The starting design was an 80-residue helical minibinder directed at a HicB family antitoxin from a type II toxin-antitoxin system of Bacillota.

Starting binder: SEEELERIEERKRELAKEFFEKFLDPEEAEEAAKENPKAYMAMMYQAAKIFSPEMREFLAEQPIVQEYVELNKRAIEILQ

Target: MKENYIYPAIFSKGEEGETEIRFVDFPDILTYSETDDIDDVVRTAQDILALTIMDYEAENRELPKPSSDIKGAAYIHIWMPYFRNNIKEIYVKKTVTIPQWLDILAKGKKVNFSAAMVRGIKEELGIENR

In silico complex, binder last:
């Protein structure tokens, strides 16, 4: 099992003080850092990249080959064993401000696991379960 | 170009607000749109993908999400 991954990211400053983080090889990664502190930006990039790789692994999807020679890119390295052991904690930090979208999943009648997912996230946030 | 990038980012904000109106209660949609619509959309999208393969497929079929991703891809090309 591969443990180390490196992918190029492009950082750009938004109008509201945020830093947008884009990955050339994953154009559907949608993330930002609320600050322009490089430590926050790099940590955010690492967290979302790790979550994306886990999504690919869970679905047995082939990861794109990392692009190289991207002008102005920061090359983001992650060591996946750390993130696999901490996935819920990392995810909770990223989603603490949107708990109500979970009700949409439960009401959509997609699958019963939506209710289990809502319970799991509420437990991580310290919100009491029913 | 700089002008094209600005138009792309404004369209992405509009798409994020449309996404909230479609999937959130009106009060929540208004709050999400005020804070940071692109960041809020990013959190919702990634959270759904990680916890629900079925939701990942559902979102990938949404025209709002498809346009958002294509604009982001174009922005990446400009920023290189």
């Amino acid at each position: 099992m591969k443990e180390n991954y490196i992918y190029p990211a492009i950082f750009s400053k938004g109008e509201e003080g945020e830093t947008e983080i884009r990955f050339v090889d994953f154009p559907d990664i949608l993330t930002y850092s609320e600050t322009d502190d490089i430590d926050d930006v790099v940590r955010t990039a690492q967290d979302i990249l790790a979550l994306t790789i886990m999504d690919y692994e869970a679905e047995n999807r082939e990861l794109p080959k990392p692009s190289s020679d991207i002008k102005g890119a920061a090359y983001i390295h992650i060591w996946m064993p750390y993130f696999r052991n901490n996935i819920k904690e990392i995810y909770v930090k990223k989603t603490v401000t949107i708990p109500q979208w979970l009700d949409i999943l439960a009401k959509g009648k997609k699958v019963n696991f939506s209710a289990a997912m809502v319970r799991g996230i509420k437990e991580e946030l310290g919100i009491e379960n029913r | 170009s700089e002008e094209e990038l600005e138009r792309i980012e404004e369209r992405k904000r509009e798409l994020a607000k449309e996404f909230f109106e479609k999937f959130l209660d009106p009060e929540e949609a208004e709050e999400a749109a005020k804070e940071n619509p692109k960041a809020y959309m990013a959190m919702m999208y990634q959270a759904a993908k990680i916890f629900s393969p079925e939701m990942r497929e559902f979102l990938a079929e949404q025209p709002i999400v498809q346009e958002y991703v294509e604009l982001n891809k174009r922005a990446i090309e400009i920023l290189q």

All structures and binding effects described here were computed, and none was measured.

The binder's helix 3 formed the middle of the interface, setting Ala42 and Tyr45 against target Leu30, Met44 and Ala47 against target Trp101, and Phe51 among target Tyr91, Met117 and Ile121. Helix 5 lay along target Arg22, Val24 and Pro27. Helices 1 and 4 added salt bridges, mostly to acidic target residues.

## Mutant 1: K38A+N72Q

The binder bearing K38A+N72Q was predicted to engage the target less tightly than the starting design, the first incumbent. Binder Lys38 had paired with target Glu20 while lying near the like-charged Arg22, and binder Asn72 had hydrogen-bonded to target Arg22 and the Pro27 backbone. The mutant could not be placed reliably, leaving the cause of the loss unclear.

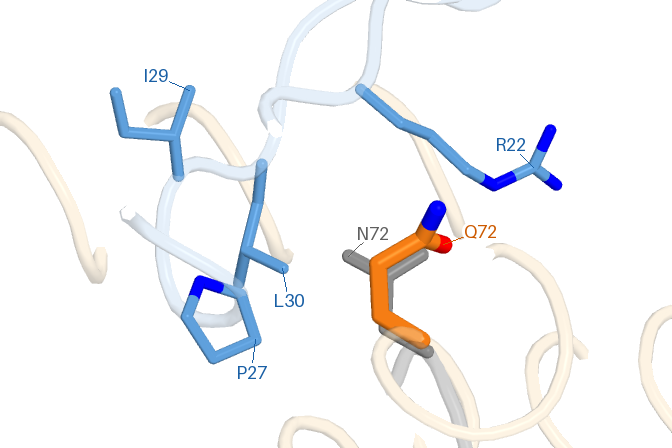
N72Q laid onto the incumbent's pose, with the old side chain gray, the new one orange, and target Arg22, Pro27, Ile29 and Leu30 blue. In every panel, a dashed line is a polar contact in that particular model; the text counts only contacts that most of the models share.

## Mutant 2: Y45H+F51N+S52L

Y45H+F51N+S52L was classed as strongly affinity-reducing in the prediction. Binder Tyr45 had rested on target Asp28 and Leu30, binder Phe51 had occupied a hydrophobic patch, and binder Ser52 had lacked a stable partner. No dependable pose emerged, but trading two aromatic rings for smaller, more polar groups plausibly sacrificed buried surface.

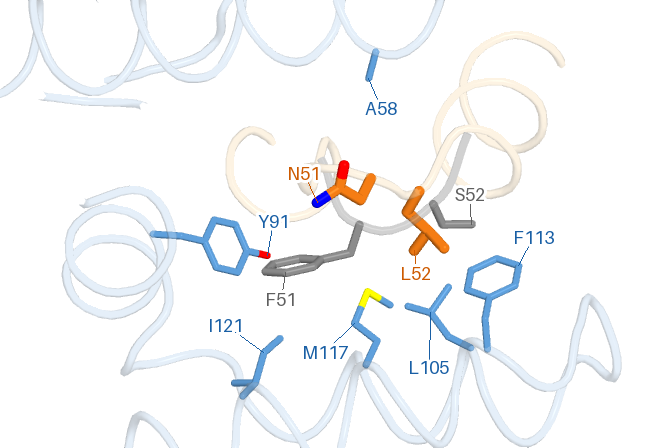
F51N+S52L laid onto the incumbent's pose, with target Ala58, Tyr91, Leu105, Phe113, Met117 and Ile121.

## Mutant 3: L24M+V69M

The binder bearing L24M+V69M was predicted to perform about like the incumbent, which stayed. Binder Met24 leaned on target Ile104, which leucine had only grazed, and binder Met69 added target Leu30 to valine's contact with Asp28. The pose shifted, and the extra packing brought no evident advantage.

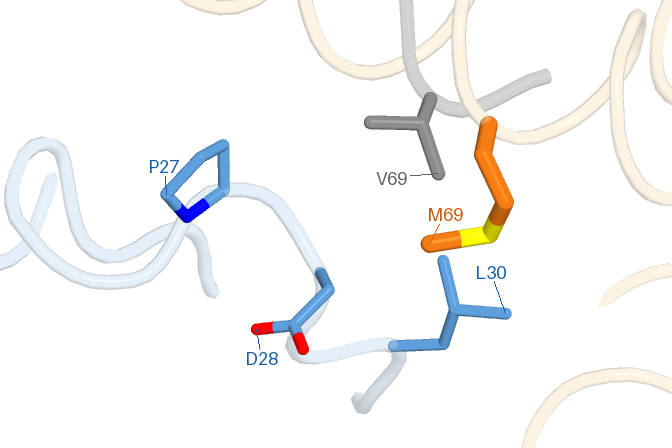
V69M beside target Pro27, Asp28 and Leu30.

## Mutant 4: F23M+K49E

With F23M+K49E, the binder was expected to hold the target far less tightly than the incumbent did. Binder Phe23 had only brushed target Ile104, as binder Lys49 had target Asp28 and Asp55. The new pose was uncertain, though a glutamate near two aspartates could well have been repelled.

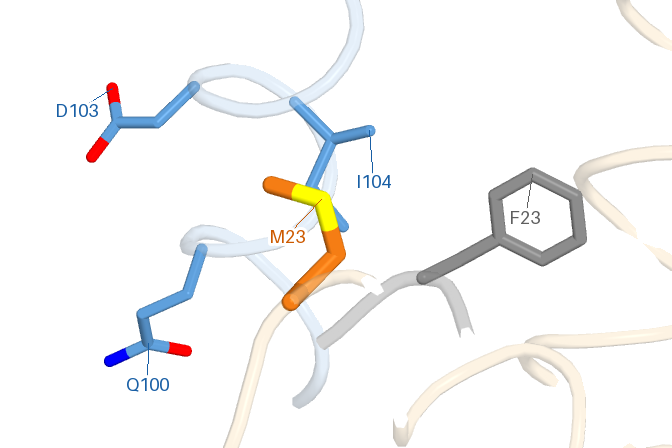
F23M overlaid on the incumbent's pose, near target Gln100, Asp103 and Ile104.

## Mutant 5: A48K+I76V

The computed classification of A48K+I76V was strongly affinity-reducing. Binder Ala48 had sat at the fringe of target Trp101, and binder Ile76 had covered target Arg22, Val24 and Pro27. Lysine may have crowded the first site, or valine underfilled the second, but there was no trustworthy pose to check.

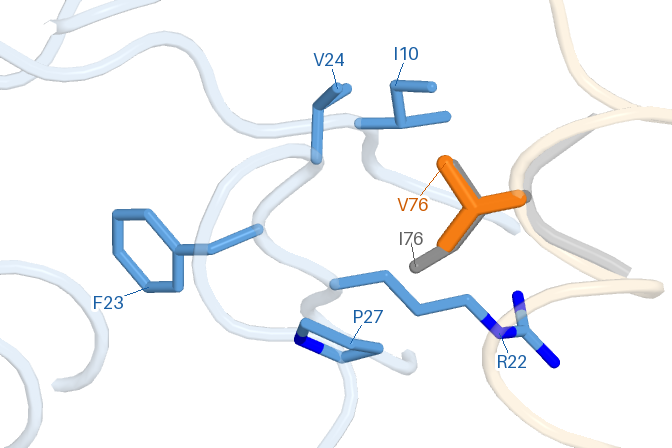
I76V overlaid on the incumbent's pose, with target Ile10, Arg22, Phe23, Val24 and Pro27.

## Mutant 6: A39K+M41F+N72Q

The binder bearing A39K+M41F+N72Q outperformed the incumbent by a wide predicted margin and replaced it. Binder Lys39 kept alanine's contact with target Tyr32 and added a salt bridge to Glu34. Binder Phe41 reached target Leu30, where methionine had made no lasting contact. Binder Gln72, one carbon longer than asparagine, gave up the target's Pro27 backbone, hydrogen-bonded to both Glu20 and Arg22, and packed against Arg22 and Leu30.

The gain belonged to the three edits jointly. It came even though binder Lys38 moved away from target Glu20 and Arg22, suggesting that its salt bridge was dispensable here. N72Q had also appeared in mutant 1, a warning against judging an edit from one combination.

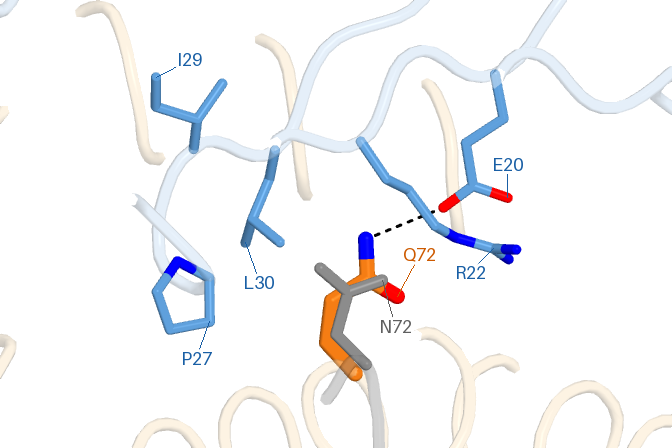
N72Q among target Glu20, Arg22, Pro27, Ile29 and Leu30.

## Mutant 7: D25M+R56W

The binder bearing D25M+R56W was modelled as engaging far less tightly than the new incumbent. Binder Asp25 had no regular partner, but binder Arg56 had formed salt bridges with target Asp55 and Glu59. Tryptophan could not supply that charge, a likely cause of the loss, although the mutant's placement remained unresolved.

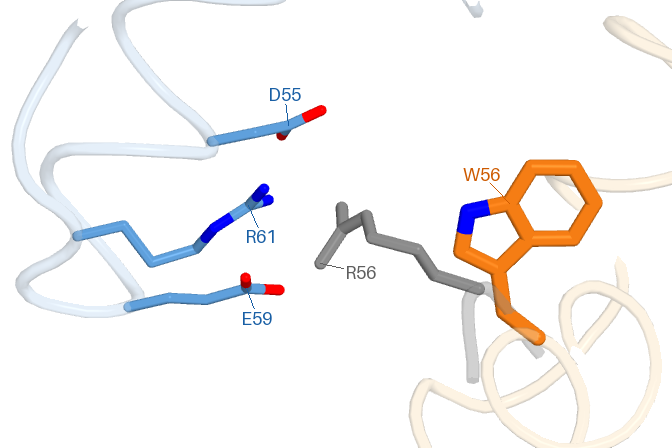
R56W superimposed on the incumbent's pose, by target Asp55, Glu59 and Arg61.

## Mutant 8: E35G+M44I

E35G+M44I was predicted to be affinity-enhancing, and both edits were carried forward. Binder loop position 35 skimmed target Glu16 before and after, so glycine may have eased charge repulsion or relaxed the loop. Binder Ile44 met target Ile104, where methionine had met Trp101. Elsewhere, binder Gln80 gained target Val24, while binder Phe51 and Val69 lost target Ile121 and Asp28, respectively. These exchanges did not clearly explain the gain.

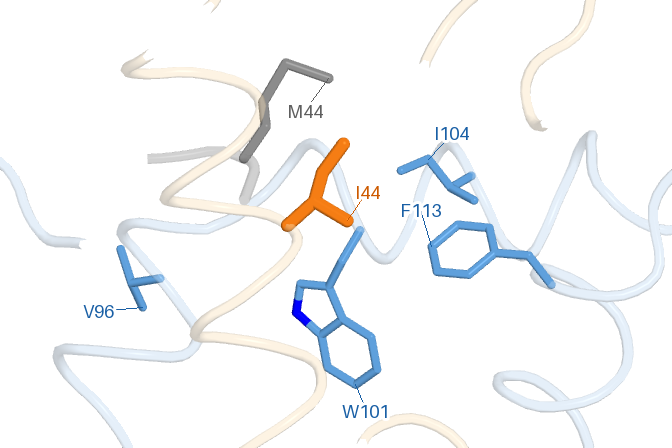
M44I with target Val96, Trp101, Ile104 and Phe113.

## Mutant 9: E54I+M55V+Q72W

The binder bearing E54I+M55V+Q72W greatly underperformed the incumbent in the prediction. Binder Glu54 and Met55 had made no persistent contact in the incumbent, whereas binder Gln72 had linked target Glu20 and Arg22. A bulky indole probably could not replace an amide that both donates and accepts hydrogen bonds, but no reliable pose confirmed this.

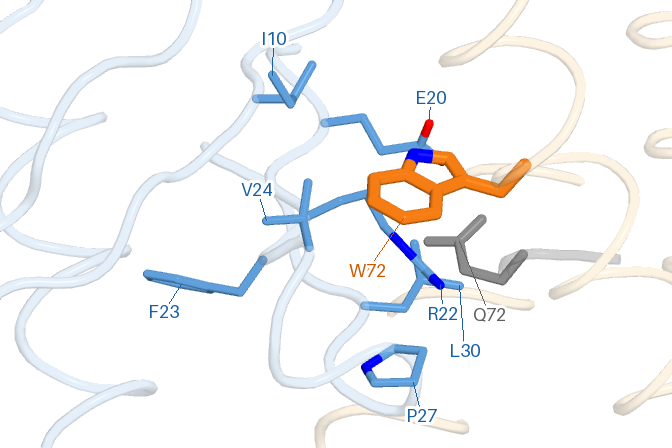
Q72W with target Ile10, Glu20, Arg22, Phe23, Val24, Pro27 and Leu30.

## Mutant 10: F41L+M43I+Y45L

With F41L+M43I+Y45L, predicted binding was less tight than the incumbent's. In a shifted pose, binder Leu41 lost phenylalanine's contact with target Leu30, while binder Leu45 retained tyrosine's. Binder position 43 had no settled contact either way. The result suggested that aromatic rings covered this leucine better than smaller aliphatic groups.

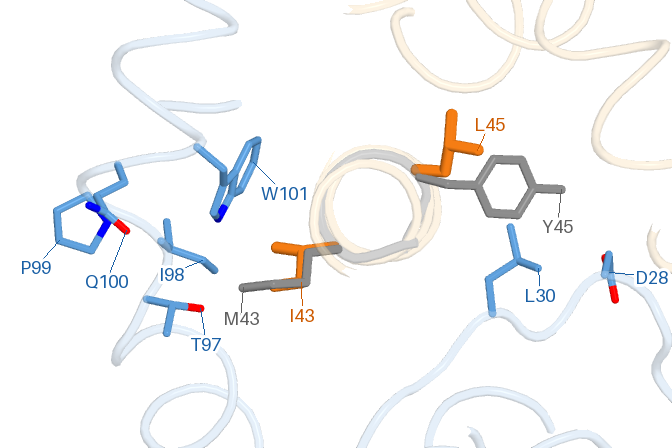
M43I+Y45L with target Asp28, Leu30 and the stretch from Thr97 to Trp101.

## Mutant 11: K39A+A47V+E54I

K39A+A47V+E54I was computed to be affinity-reducing. Binder Ala39 still touched target Tyr32 but lacked the salt bridge to Glu34. Binder Val47 stayed on target Trp101, and binder Ile54 found a new partner in target Ala116. Binder Ile44 and Phe51 also gained packing, so the lost charge pair may have outweighed the added hydrophobic contact.

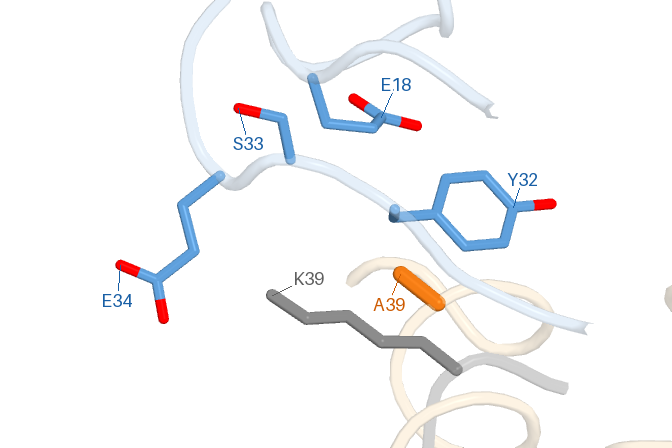
K39A near target Glu18, Tyr32, Ser33 and Glu34.

## Mutant 12: K49D+I50V+E54D

The binder bearing K49D+I50V+E54D was predicted to fall far short of the incumbent. Binder Lys49 had by now formed a salt bridge with target Asp28, but its aspartate replacement sat near target Asp55, acid against acid. Binder Val50 kept target Tyr91, and binder position 54 remained unengaged. The pose moved, and some packing elsewhere was lost. As in mutant 4, charge reversal beside an acidic surface was the likeliest problem.

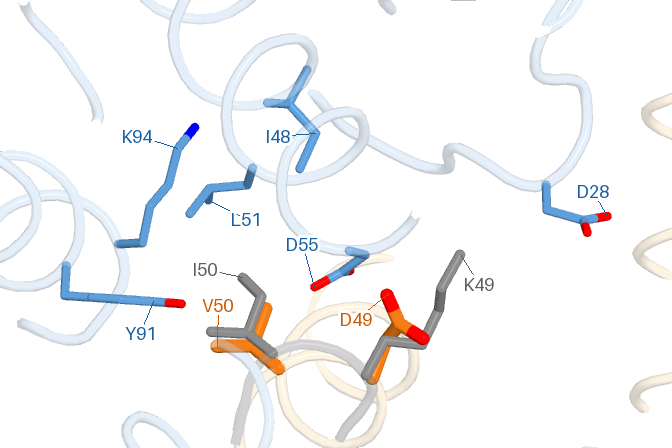
K49D+I50V with target Asp28, Ile48, Leu51, Asp55, Tyr91 and Lys94.

## Mutant 13: K38T+Q46K+A47K

The binder bearing K38T+Q46K+A47K was expected to engage far less tightly than the incumbent. Binder Thr38 hydrogen-bonded to target Tyr32, where lysine had packed. Binder Lys46 reached target Ile48 but lost glutamine's hold on Leu30 and the Asp28 backbone, and binder Lys47 lost alanine's contact with target Trp101. The binder shifted, drawing its Ile50 and Phe51 off target Tyr91. Charges were probably costly to bury in this largely nonpolar region.

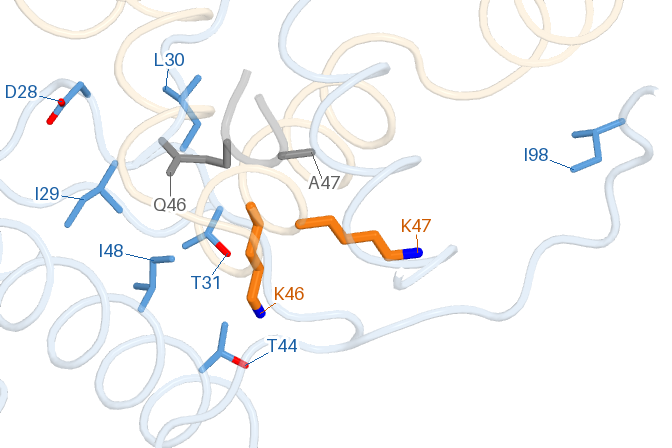
Q46K+A47K with target Asp28 to Thr31, Thr44, Ile48 and Ile98.

## Mutant 14: F19Q+K38I+L79Y

The prediction for F19Q+K38I+L79Y was a large reduction in affinity. Binder Lys38 had lain against target Tyr32, and binder Leu79 against target Ile10. Binder Phe19 had no consistent target contact, so glutamine there might have disturbed the binder's own fold. Without a credible pose, the contacts could not explain the loss.

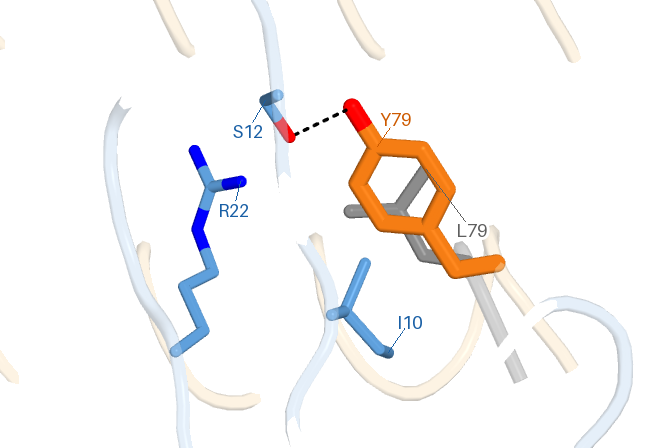
L79Y beside target Ile10, Ser12 and Arg22.

## Mutant 15: D25S+Q46M+I50L

The binder bearing D25S+Q46M+I50L was predicted to outperform the incumbent and took its place. Binder Met46 exchanged the hydrogen bond to the target's Asp28 backbone for broader packing across Ile29, Leu30 and Ile48, an aliphatic patch apparently suited to a flexible nonpolar chain. Binder position 50 moved from target Tyr91 to Leu51, and binder Ser25 dropped a glancing contact with target Lys107. Binder Lys38 also paired with target Glu15, and binder Met43 met target Trp101. No edit's contribution was isolated.

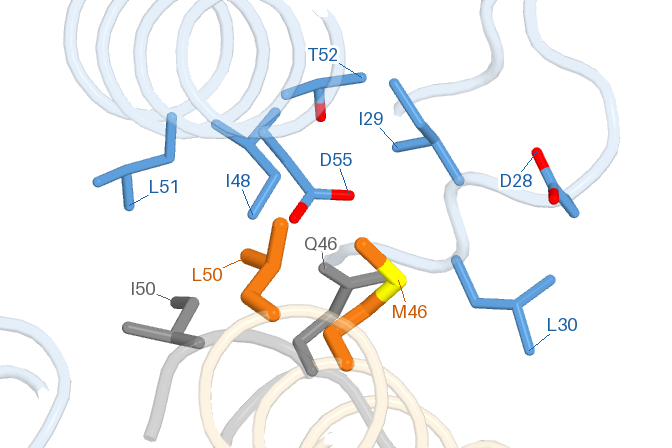
Q46M+I50L with target Asp28, Ile29, Leu30, Ile48, Leu51, Thr52 and Asp55.

## Mutant 16: Y40R+M46Q+V69I

With Y40R+M46Q+V69I, the binder was modelled as engaging about as tightly as the incumbent, which was retained. Binder Arg40 lost tyrosine's contact with target Trp101. Binder Gln46 released target Ile29 and Ile48 but stayed on Leu30 and hydrogen-bonded to its backbone. Binder Ile69 pressed against target Asp28 and Leu30, where valine had scarcely reached Asp28. Gains and losses may have cancelled in the shifted pose.

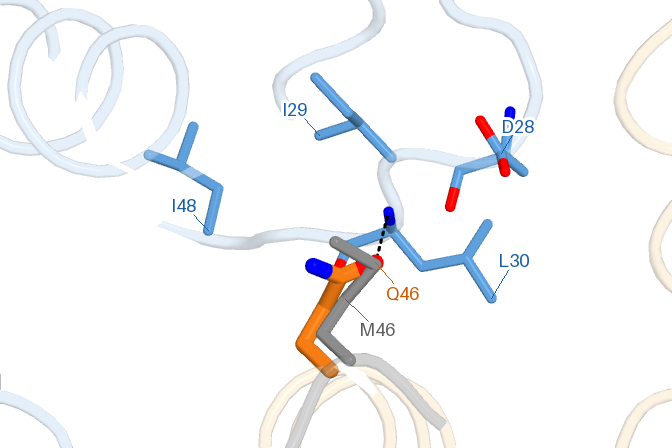
M46Q with target Asp28, Ile29, Leu30 and Ile48.

## The final design and what the target favored

Mutant 15 was the best design overall, predicted to bind far better than the start. It carried D25S+E35G+A39K+M41F+M44I+Q46M+I50L+N72Q, and its interface was modelled with confidence.

Final binder: SEEELERIEERKRELAKEFFEKFLSPEEAEEAAKGNPKKYFAMIYMAAKLFSPEMREFLAEQPIVQEYVELQKRAIEILQ

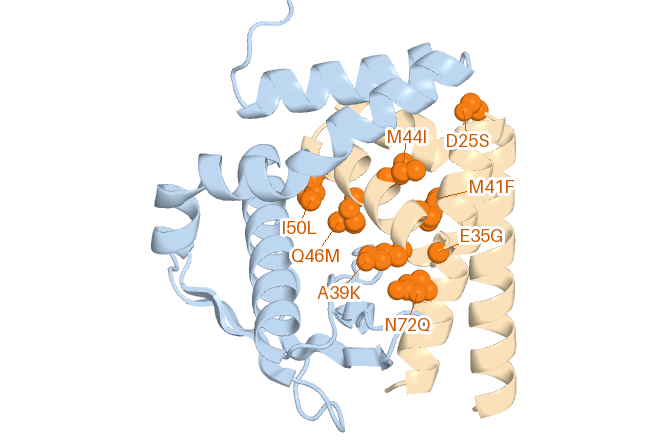
The whole final complex, with the target pale blue, the binder pale orange, and side chains that differ from the start as orange spheres.

Because every mutant combined edits, preferences at single positions remained inferences. The predictions favored a hydrophobic center on helix 3. Binder Phe41, Ala42, Tyr45 and Met46 surrounded target Leu30, binder Tyr40, Met43 and Ile44 covered target Trp101, and binder Leu50 and Phe51 extended the packing to target Leu51, Tyr91 and Ile121. Designs fared best with aromatic rings at binder positions 41, 45 and 51, while position 46 accommodated methionine or glutamine.

Around that center, the predictions favored positive side chains facing target acids: binder Lys39 at Glu34, Lys49 at Asp28, and Arg56 at Asp55 and Glu59. On helix 5, the preferred design used binder Gln72 to link target Glu20 and Arg22, with aliphatic residues at binder positions 76 and 79.

The changes to avoid were those found in mutants with large predicted losses: an acid at binder position 49, lysine at 46 to 48, small polar groups at 45 and 51, and tryptophan at 56 or 72. Every mutant that replaced binder Lys38 also did worse, for unclear reasons. Overall, the predictions favored added hydrophobic packing that left the charges at positions 39, 49 and 56 in place.